# Side-chain choices in a nanobody designed against thioredoxin

The starting design was a nanobody modelled against thioredoxin, a small redox protein, with its three binding loops (CDR1, CDR2 and CDR3) resting on a helix and the neighbouring loops of the target.

Target sequence: MIDVKDANFDAEVIAKSKTVPVLVDFWAAWCGPCRMLGPVLEKLETDFAGKFILAKVNVDENMAVASKYAIMSIPNVKLFRNGEIIDQFVGALAEEAVKKFLSKHL

Starting design: QVQLVESGGGMVQPGGSLRLSCAASGFTFSHYWMSWVRRAPGKGPEWVSVISAIGKNTSYADSVEGRFTISRDNAKNTLYLQMNSLKPEDTALYYCARNKGFRPYTIDYWGQGTQVTVSS

This is the structural model for those sequences.
Amino acid sequence: MIDVKDANFDAEVIAKSKTVPVLVDFWAAWCGPCRMLGPVLEKLETDFAGKFILAKVNVDENMAVASKYAIMSIPNVKLFRNGEIIDQFVGALAEEAVKKFLSKHL
Amino acid sequence: QVQLVESGGGMVQPGGSLRLSCAASGFTFSHYWMSWVRRAPGKGPEWVSVISAIGKNTSYADSVEGRFTISRDNAKNTLYLQMNSLKPEDTALYYCARNKGFRPYTIDYWGQGTQVTVSS
């Protein structure tokens, strides 16, 4: 898991997604459902053993990235491959639903 | 009902200062990015500034950066704009605005505005 900022998003997400998929979690500290989803994503990163990298973007701290991807509500999760979003979901999903989402692409 | 009520406008000489306030109600203020937008006579809306939901990040139009400061008090549901070193070009109707989502230029609710006039 990596905390990604406006300054390093291109390197840590766009460029890195050309070699391994990057799952980006857009969140904020005041968001209760975001705090529920975060641990699920971290656990699944470990369970998937390097098949994807988890990147977390705090929308209150990273206005440029949040704006670029038109984040309308949180939690907002986007899966990047080769610099492009290949799938996404909004809201806190249970672990099994997130696992199914990831398994479609990994 | 979303309500945004601006105050603090008035007439001031060039080089002067004003502080605008906006009282917000009808929504969870602390969950929204908020903006100031202005409309000069005969002109369309010009985005001035935006502040993140908890107030830690701000952005300004080039024309006001260094002179204007946006802030918020989430305990009082109030948005502020401190305007220093005012110029005649700052003369406009200033609107408090609620951002839609997490984007600086997308607005879903506006106040009625407060007039700021800068003239010698």
């Amino acid at each position: 898991m990596i905390d990604v900022k406006d300054a390093n998003f291109d390197a840590e997400v766009i460029a890195k997604s050309k070699t391994v998929p990057v799952l980006v979690d857009f969140w904020a500290a005041w968001c209760g459902p975001c705090r529920m989803l975060g641990p699920v994503l971290e656990k699944l990163e470990t369970d998937f053993a390097g098949k994807f990298i988890l990147a977390k973007v705090n929308v209150d701290e990273n206005m440029a990235v949040a704006s670029k991807y038109a984040i309308m509500s949180i939690p907002n999760v986007k899966l990047f491959r080769n610099g492009e979003i290949i799938d996404q979901f909004v809201g806190a999903l249970a672990e099994e639903a997130v696992k199914k989402f990831l398994s479609k692409h990994l | 009902q979303v309500q945004l009520v601006e105050s603090g406008g008035g007439m001031v000489q060039p080089g002067g200062s004003l502080r605008l306030s906006c009282a917000a109600s009808g929504f969870t203020f602390s969950h929204y990015w908020m903006s100031w937008v202005r409309r000069a006579p005969g002109k369309g809306p010009e985005w001035v500034s935006v502040i993140s939901a908890i107030g830690k990040n701000t952005s300004y139009a080039d024309s006001v950066e260094g002179r204007f400061t946006i802030s918020r008090d989430n305990a009082k549901n109030t948005l502020y704009l401190q305007m220093n070193s005012l110029k005649p070009e700052d003369t406009a109707l200033y609107y408090c605005a609620r951002n839609k989502g997490f984007r600086p230029y997308t607005i879903d609710y506006w106040g009625q505005g407060t007039q700021v006039t800068v003239s010698s």

All structures and outcomes here were computed predictions, not laboratory measurements. Residues are numbered sequentially along each chain, without an antibody numbering scheme.

In CDR1, His31 lay against target Trp30 and Trp33 against target Met63. CDR2 gathered around target Asp60, Glu61 and Met63, while CDR3 reached target Trp30, Val59, Ser67 and the loop from Ala70 to Ile74. Each design was made from, and compared with, the best so far, called the parent.

## The loops around target Trp30, Asp60 and Met72

For tryptophan in place of Asn57 in CDR2, the model expected binding to fall. Asn57 had hydrogen-bonded to the backbone of target Asp60 and touched target Glu61 and Met63. The variant could not be placed reliably, perhaps because an indole needed too much room.

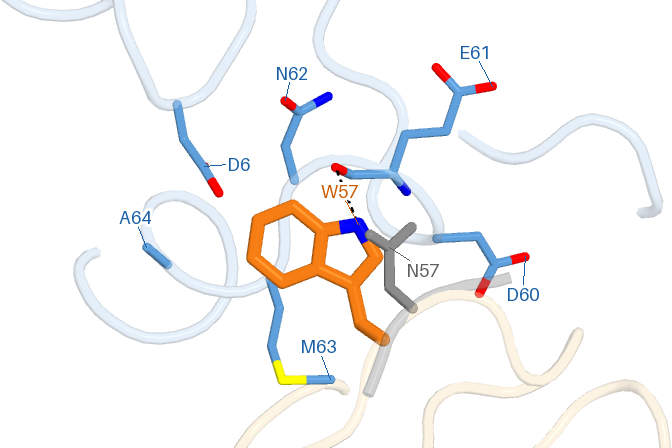
Tryptophan in place of Asn57 near target Asp60, Glu61 and Met63, with the old side chain gray, the new one orange and target residues blue. These views use one predicted model apiece and draw its polar contacts as dashes; the text goes by what most predictions agree on, which may be fewer bonds.

The design with histidine in place of Ala53 in CDR2 was predicted to perform worse than the parent. Alanine had fitted against target Trp30 while its backbone hydrogen-bonded to target Asp60. No dependable complex emerged with histidine, suggesting that a ring crowded this arrangement.

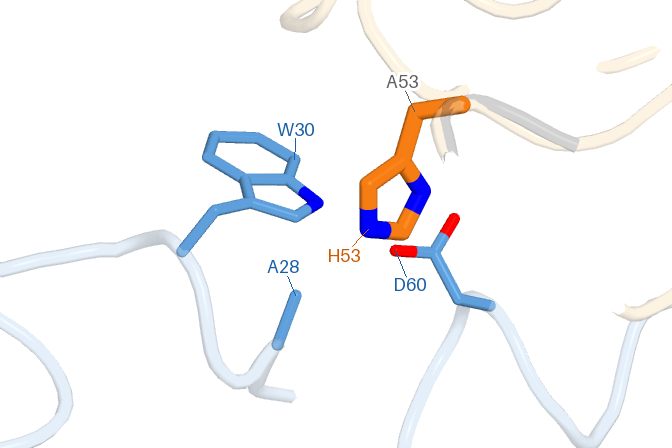
Histidine in place of Ala53, overlaid on the parent's pose beside target Trp30 and Asp60.

With tyrosine in place of Gly101 in CDR3, the nanobody was expected to bind less tightly. Glycine had only grazed target Ile71 and Met72, and the variant's position was uncertain. The loop may have needed glycine's small size or backbone freedom.

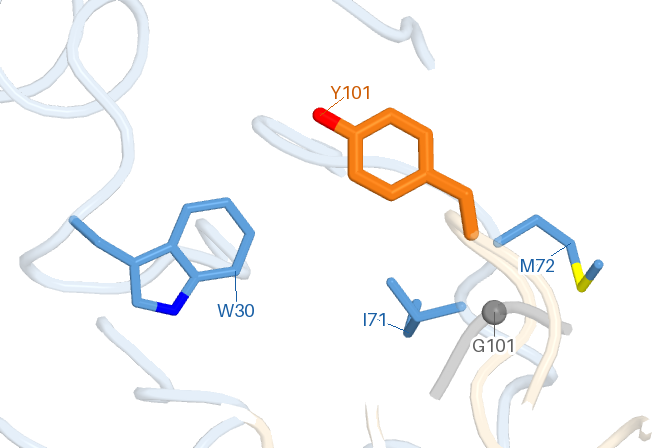
Tyrosine in place of Gly101, overlaid on the parent's pose beside target Trp30, Ile71 and Met72.

Tyrosine in place of His31 in CDR1 had essentially no predicted effect on affinity, and the parent was retained. Both rings lay against target Trp30, which apparently accepted either flat partner.

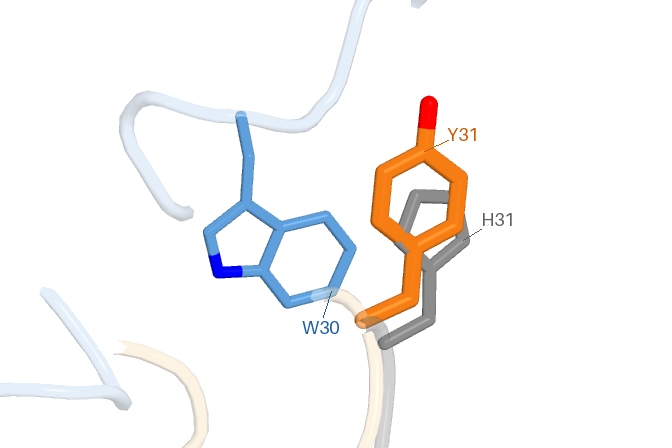
Tyrosine in place of His31 beside target Trp30.

For valine in place of Gly101, the model expected binding to drop. Glycine's glancing contact with target Ile71 and Met72 gave way to a poorly defined complex. Since valine is much smaller than tyrosine, even moderate bulk seemed unwelcome here.

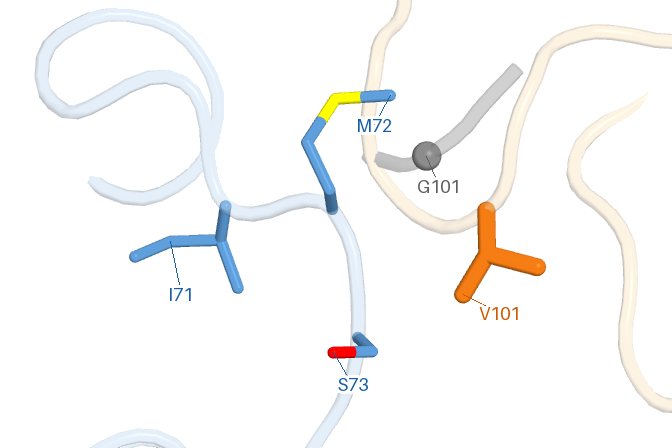
Valine in place of Gly101, overlaid on the parent's pose beside target Ile71, Met72 and Ser73.

The design with tyrosine in place of Ala53 fared worse than the parent in the prediction. Like the histidine variant, it had no well-defined placement, again suggesting little space between target Trp30 and Asp60.

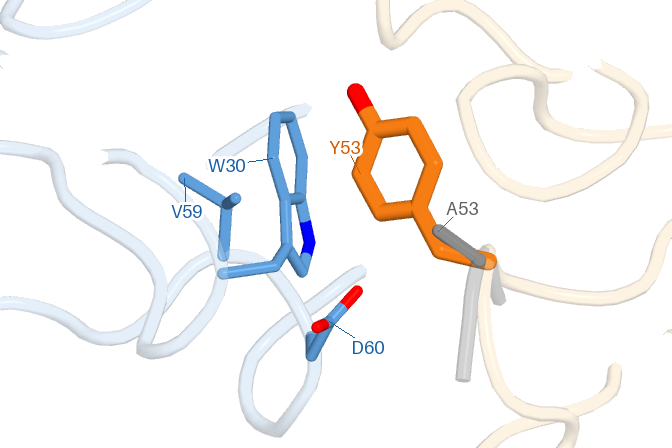
Tyrosine in place of Ala53 near target Trp30, Val59 and Asp60.

## The nonpolar surfaces at target Met63 and Ile71 to Ile74

With tyrosine in place of Phe102 in CDR3, the nanobody was expected to bind more weakly. Phenylalanine had nestled among target Trp30, Val59, Ile71, Met72, Ser73 and Ile74, its backbone hydrogen-bonded to that of target Ile71. The variant gave no trustworthy arrangement, possibly because burying a hydroxyl in this largely nonpolar pocket was costly.

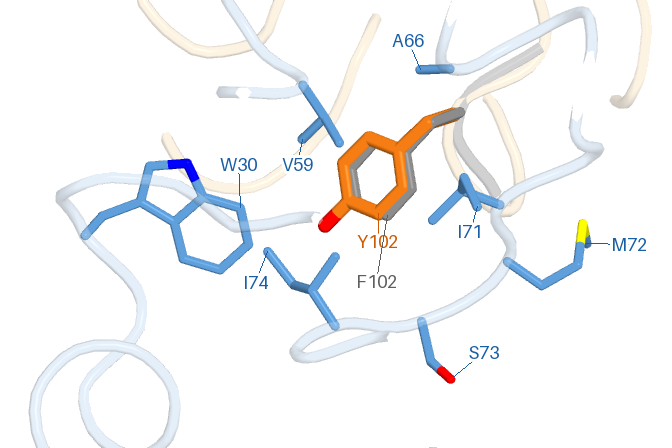
Tyrosine in place of Phe102 among target Trp30, Val59, Ile71 and Ile74.

The predicted effect of tryptophan in place of Val50 in CDR2 was detrimental. Valine had met target Met63, as had the binder's Trp33, but the variant's contacts could not be established. Another indole may have overfilled the space.

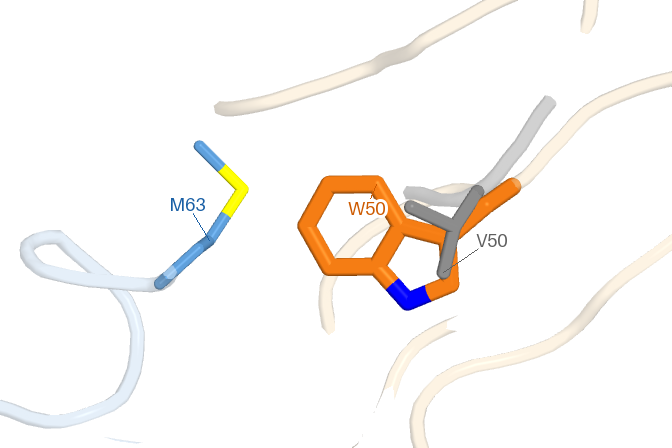
Tryptophan in place of Val50 beside target Met63.

For isoleucine in place of Phe102, the model expected binding to decline. It could no longer seat the nanobody with confidence. Isoleucine is hydrophobic too, so the pocket between target Trp30 and Ile74 probably required the reach and flat shape of a phenyl ring.

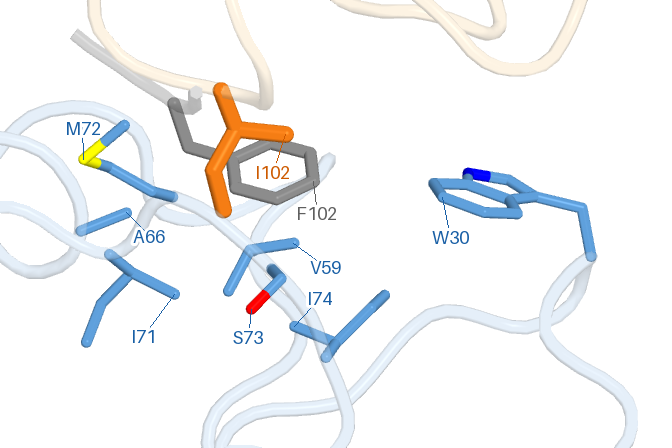
Isoleucine in place of Phe102 among target Trp30, Val59, Ile71 and Ile74.

The design with aspartate in place of Lys100 in CDR3 was computed to do worse than the parent. Lysine had leaned on target Met72, whereas the variant's binding mode was unresolved. Lysine's long hydrocarbon stem plausibly suited methionine better than a short carboxylate, although the charge reversal could also have mattered.

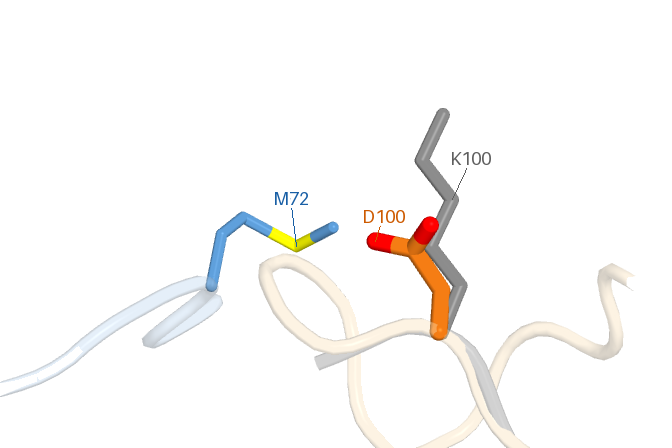
Aspartate in place of Lys100, overlaid on the parent's pose beside target Met72.

## Target Asp60, the adjoining helix and the pocket

With glycine in place of Asn57, the nanobody was expected to bind far more tightly, and this design replaced the start as parent. Glycine gave up asparagine's packing against target Glu61 and Met63 and hydrogen-bonded through its own backbone to that of target Asp60. The binder's Ser52 now reached target Met63, and its Lys56 met target Glu61. Removing the side chain probably let CDR2 settle closer, which would also explain the poor result with tryptophan.

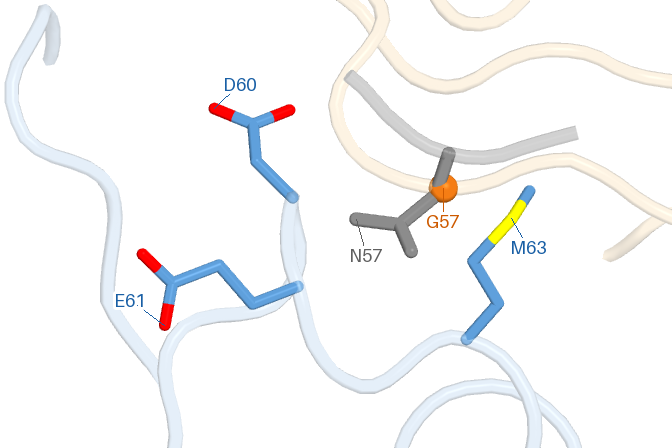
Glycine in place of Asn57 near target Asp60, Glu61 and Met63.

The predicted effect of tyrosine in place of Pro104 in CDR3 was beneficial, and the mutation was carried forward with Gly57. Proline had merely brushed target Ser67. Tyrosine lay along target Met63, Ala64 and Ser67, hydrogen-bonding through its hydroxyl to the backbone of target Ala64 and through its own backbone to target Ser67.

The backbone of the binder's Phe102 also gained a hydrogen bond to that of target Ser67. The benefit may have come both from covering the helix with a ring and from replacing proline, which restricts the backbone and lacks an amide hydrogen.

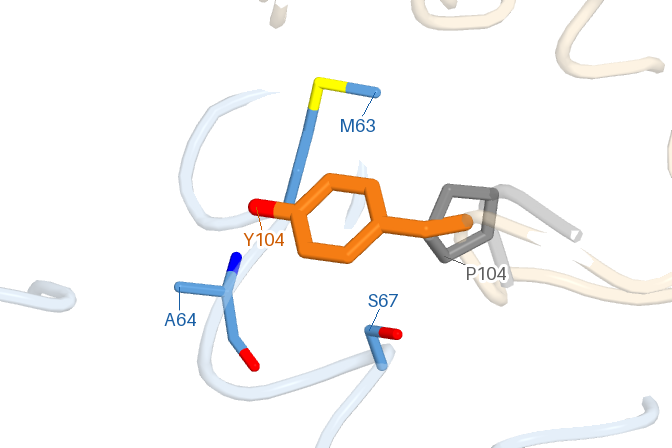
Tyrosine in place of Pro104 beside target Met63, Ala64 and Ser67.

For isoleucine in place of Phe102, now in this new parent, the model expected binding to fall sharply. Phe102 had filled its pocket and made backbone hydrogen bonds with target Ser67 and Ile71; with isoleucine, no reliable complex was obtained. The gains at binder positions 57 and 104 evidently could not make up for the ring.

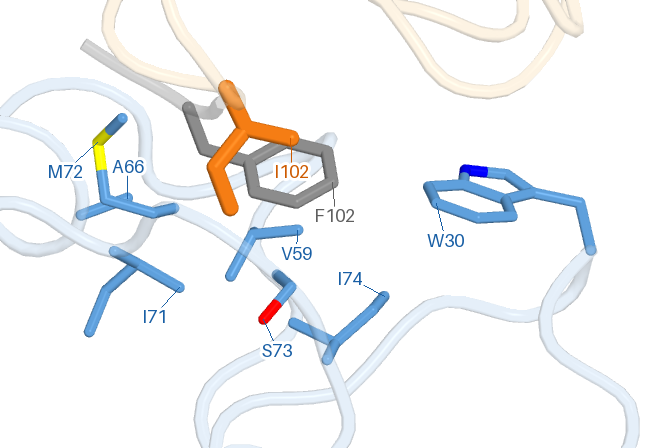
Isoleucine in place of Phe102 near target Trp30, Val59, Ala66 and Ile71.

## The interface rim and the target helix

The design with isoleucine in place of Ser30 in CDR1 was predicted to perform worse than the parent. Both residues only skimmed the target's Trp30, so the contacts did not explain the loss.

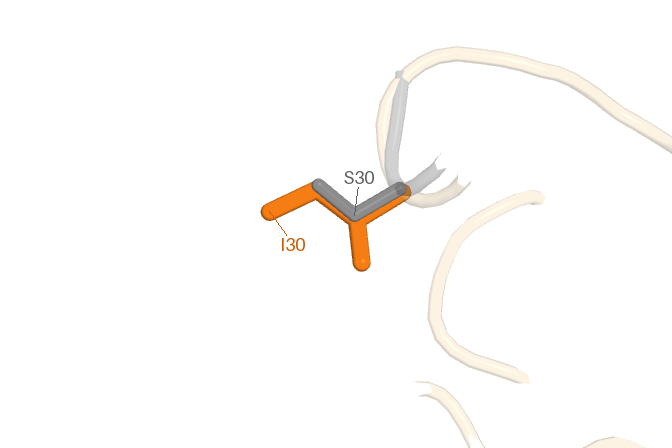
Isoleucine in place of the binder's Ser30, with no target residue close enough to be drawn.

With phenylalanine in place of Ile107 in CDR3, the nanobody was expected to bind more tightly, and this design became the parent. Neither residue touched the target consistently. An effect on the shape of CDR3 was possible, but the contacts offered no explanation.

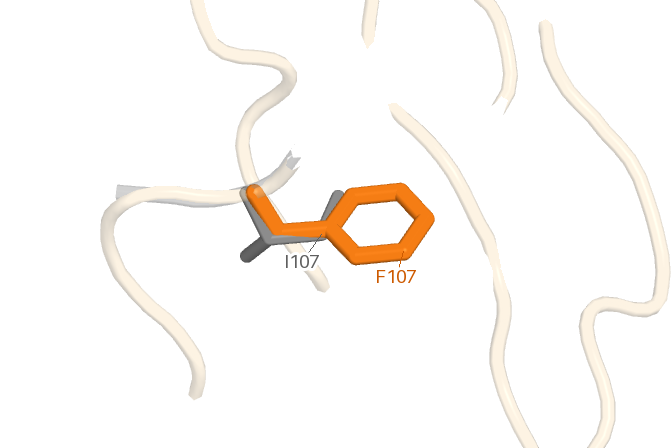
Phenylalanine in place of Ile107, with no target residue near enough to show.

Proline in place of Tyr104, a return to the starting residue, was detrimental to predicted affinity, so tyrosine stayed. Proline touched target Ser67 but lost the packing against target Met63 and Ala64, along with tyrosine's hydrogen bonds. The backbone bond between the binder's Phe102 and target Ser67 also disappeared, supporting the idea that position 104 helped to seat the loop.

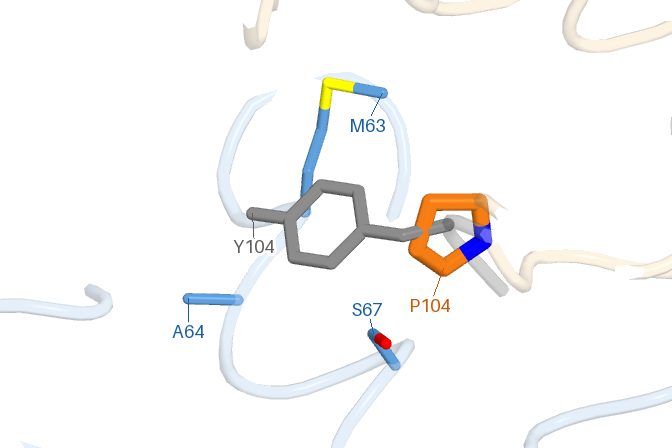
Proline in place of Tyr104 beside target Met63, Ala64 and Ser67.

## The interface as a whole

The best design carried Gly57, Tyr104 and Phe107, and was predicted to bind far better than the start. Its confidently modelled interface also included a salt bridge from Lys56 to target Glu61 and a hydrogen bond from Ser52 to the backbone of target Asp60.

Final design: QVQLVESGGGMVQPGGSLRLSCAASGFTFSHYWMSWVRRAPGKGPEWVSVISAIGKGTSYADSVEGRFTISRDNAKNTLYLQMNSLKPEDTALYYCARNKGFRYYTFDYWGQGTQVTVSS

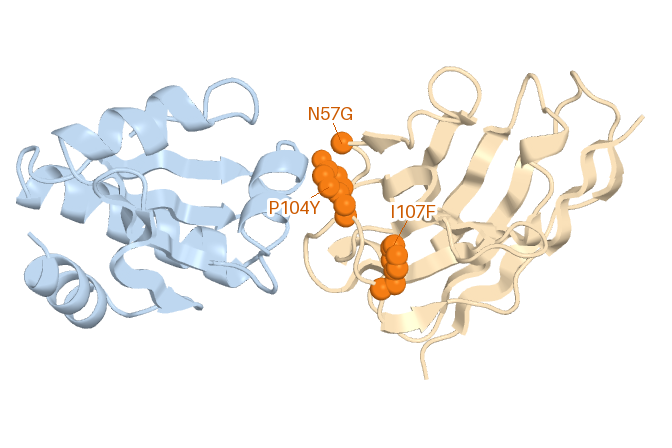
The final complex, with thioredoxin pale blue, the nanobody pale orange and the side chains that differ from the start as orange spheres.

Against this face of thioredoxin, the predictions favored phenylalanine at binder position 102 for the nonpolar pocket, tyrosine at 104 along the helix, and glycine at 57 against the backbone of target Asp60. Around these, they favored keeping the compact Val50, Ala53 and Gly101, with Lys100 beside target Met72 and either histidine or tyrosine at 31 against target Trp30. They also preferred the binder's Ser30 and Phe107, for reasons the contacts left open. They weighed against the bulkier residues tried at 50, 53, 57 and 101, aspartate at 100, proline at 104, and even seemingly conservative replacements of Phe102.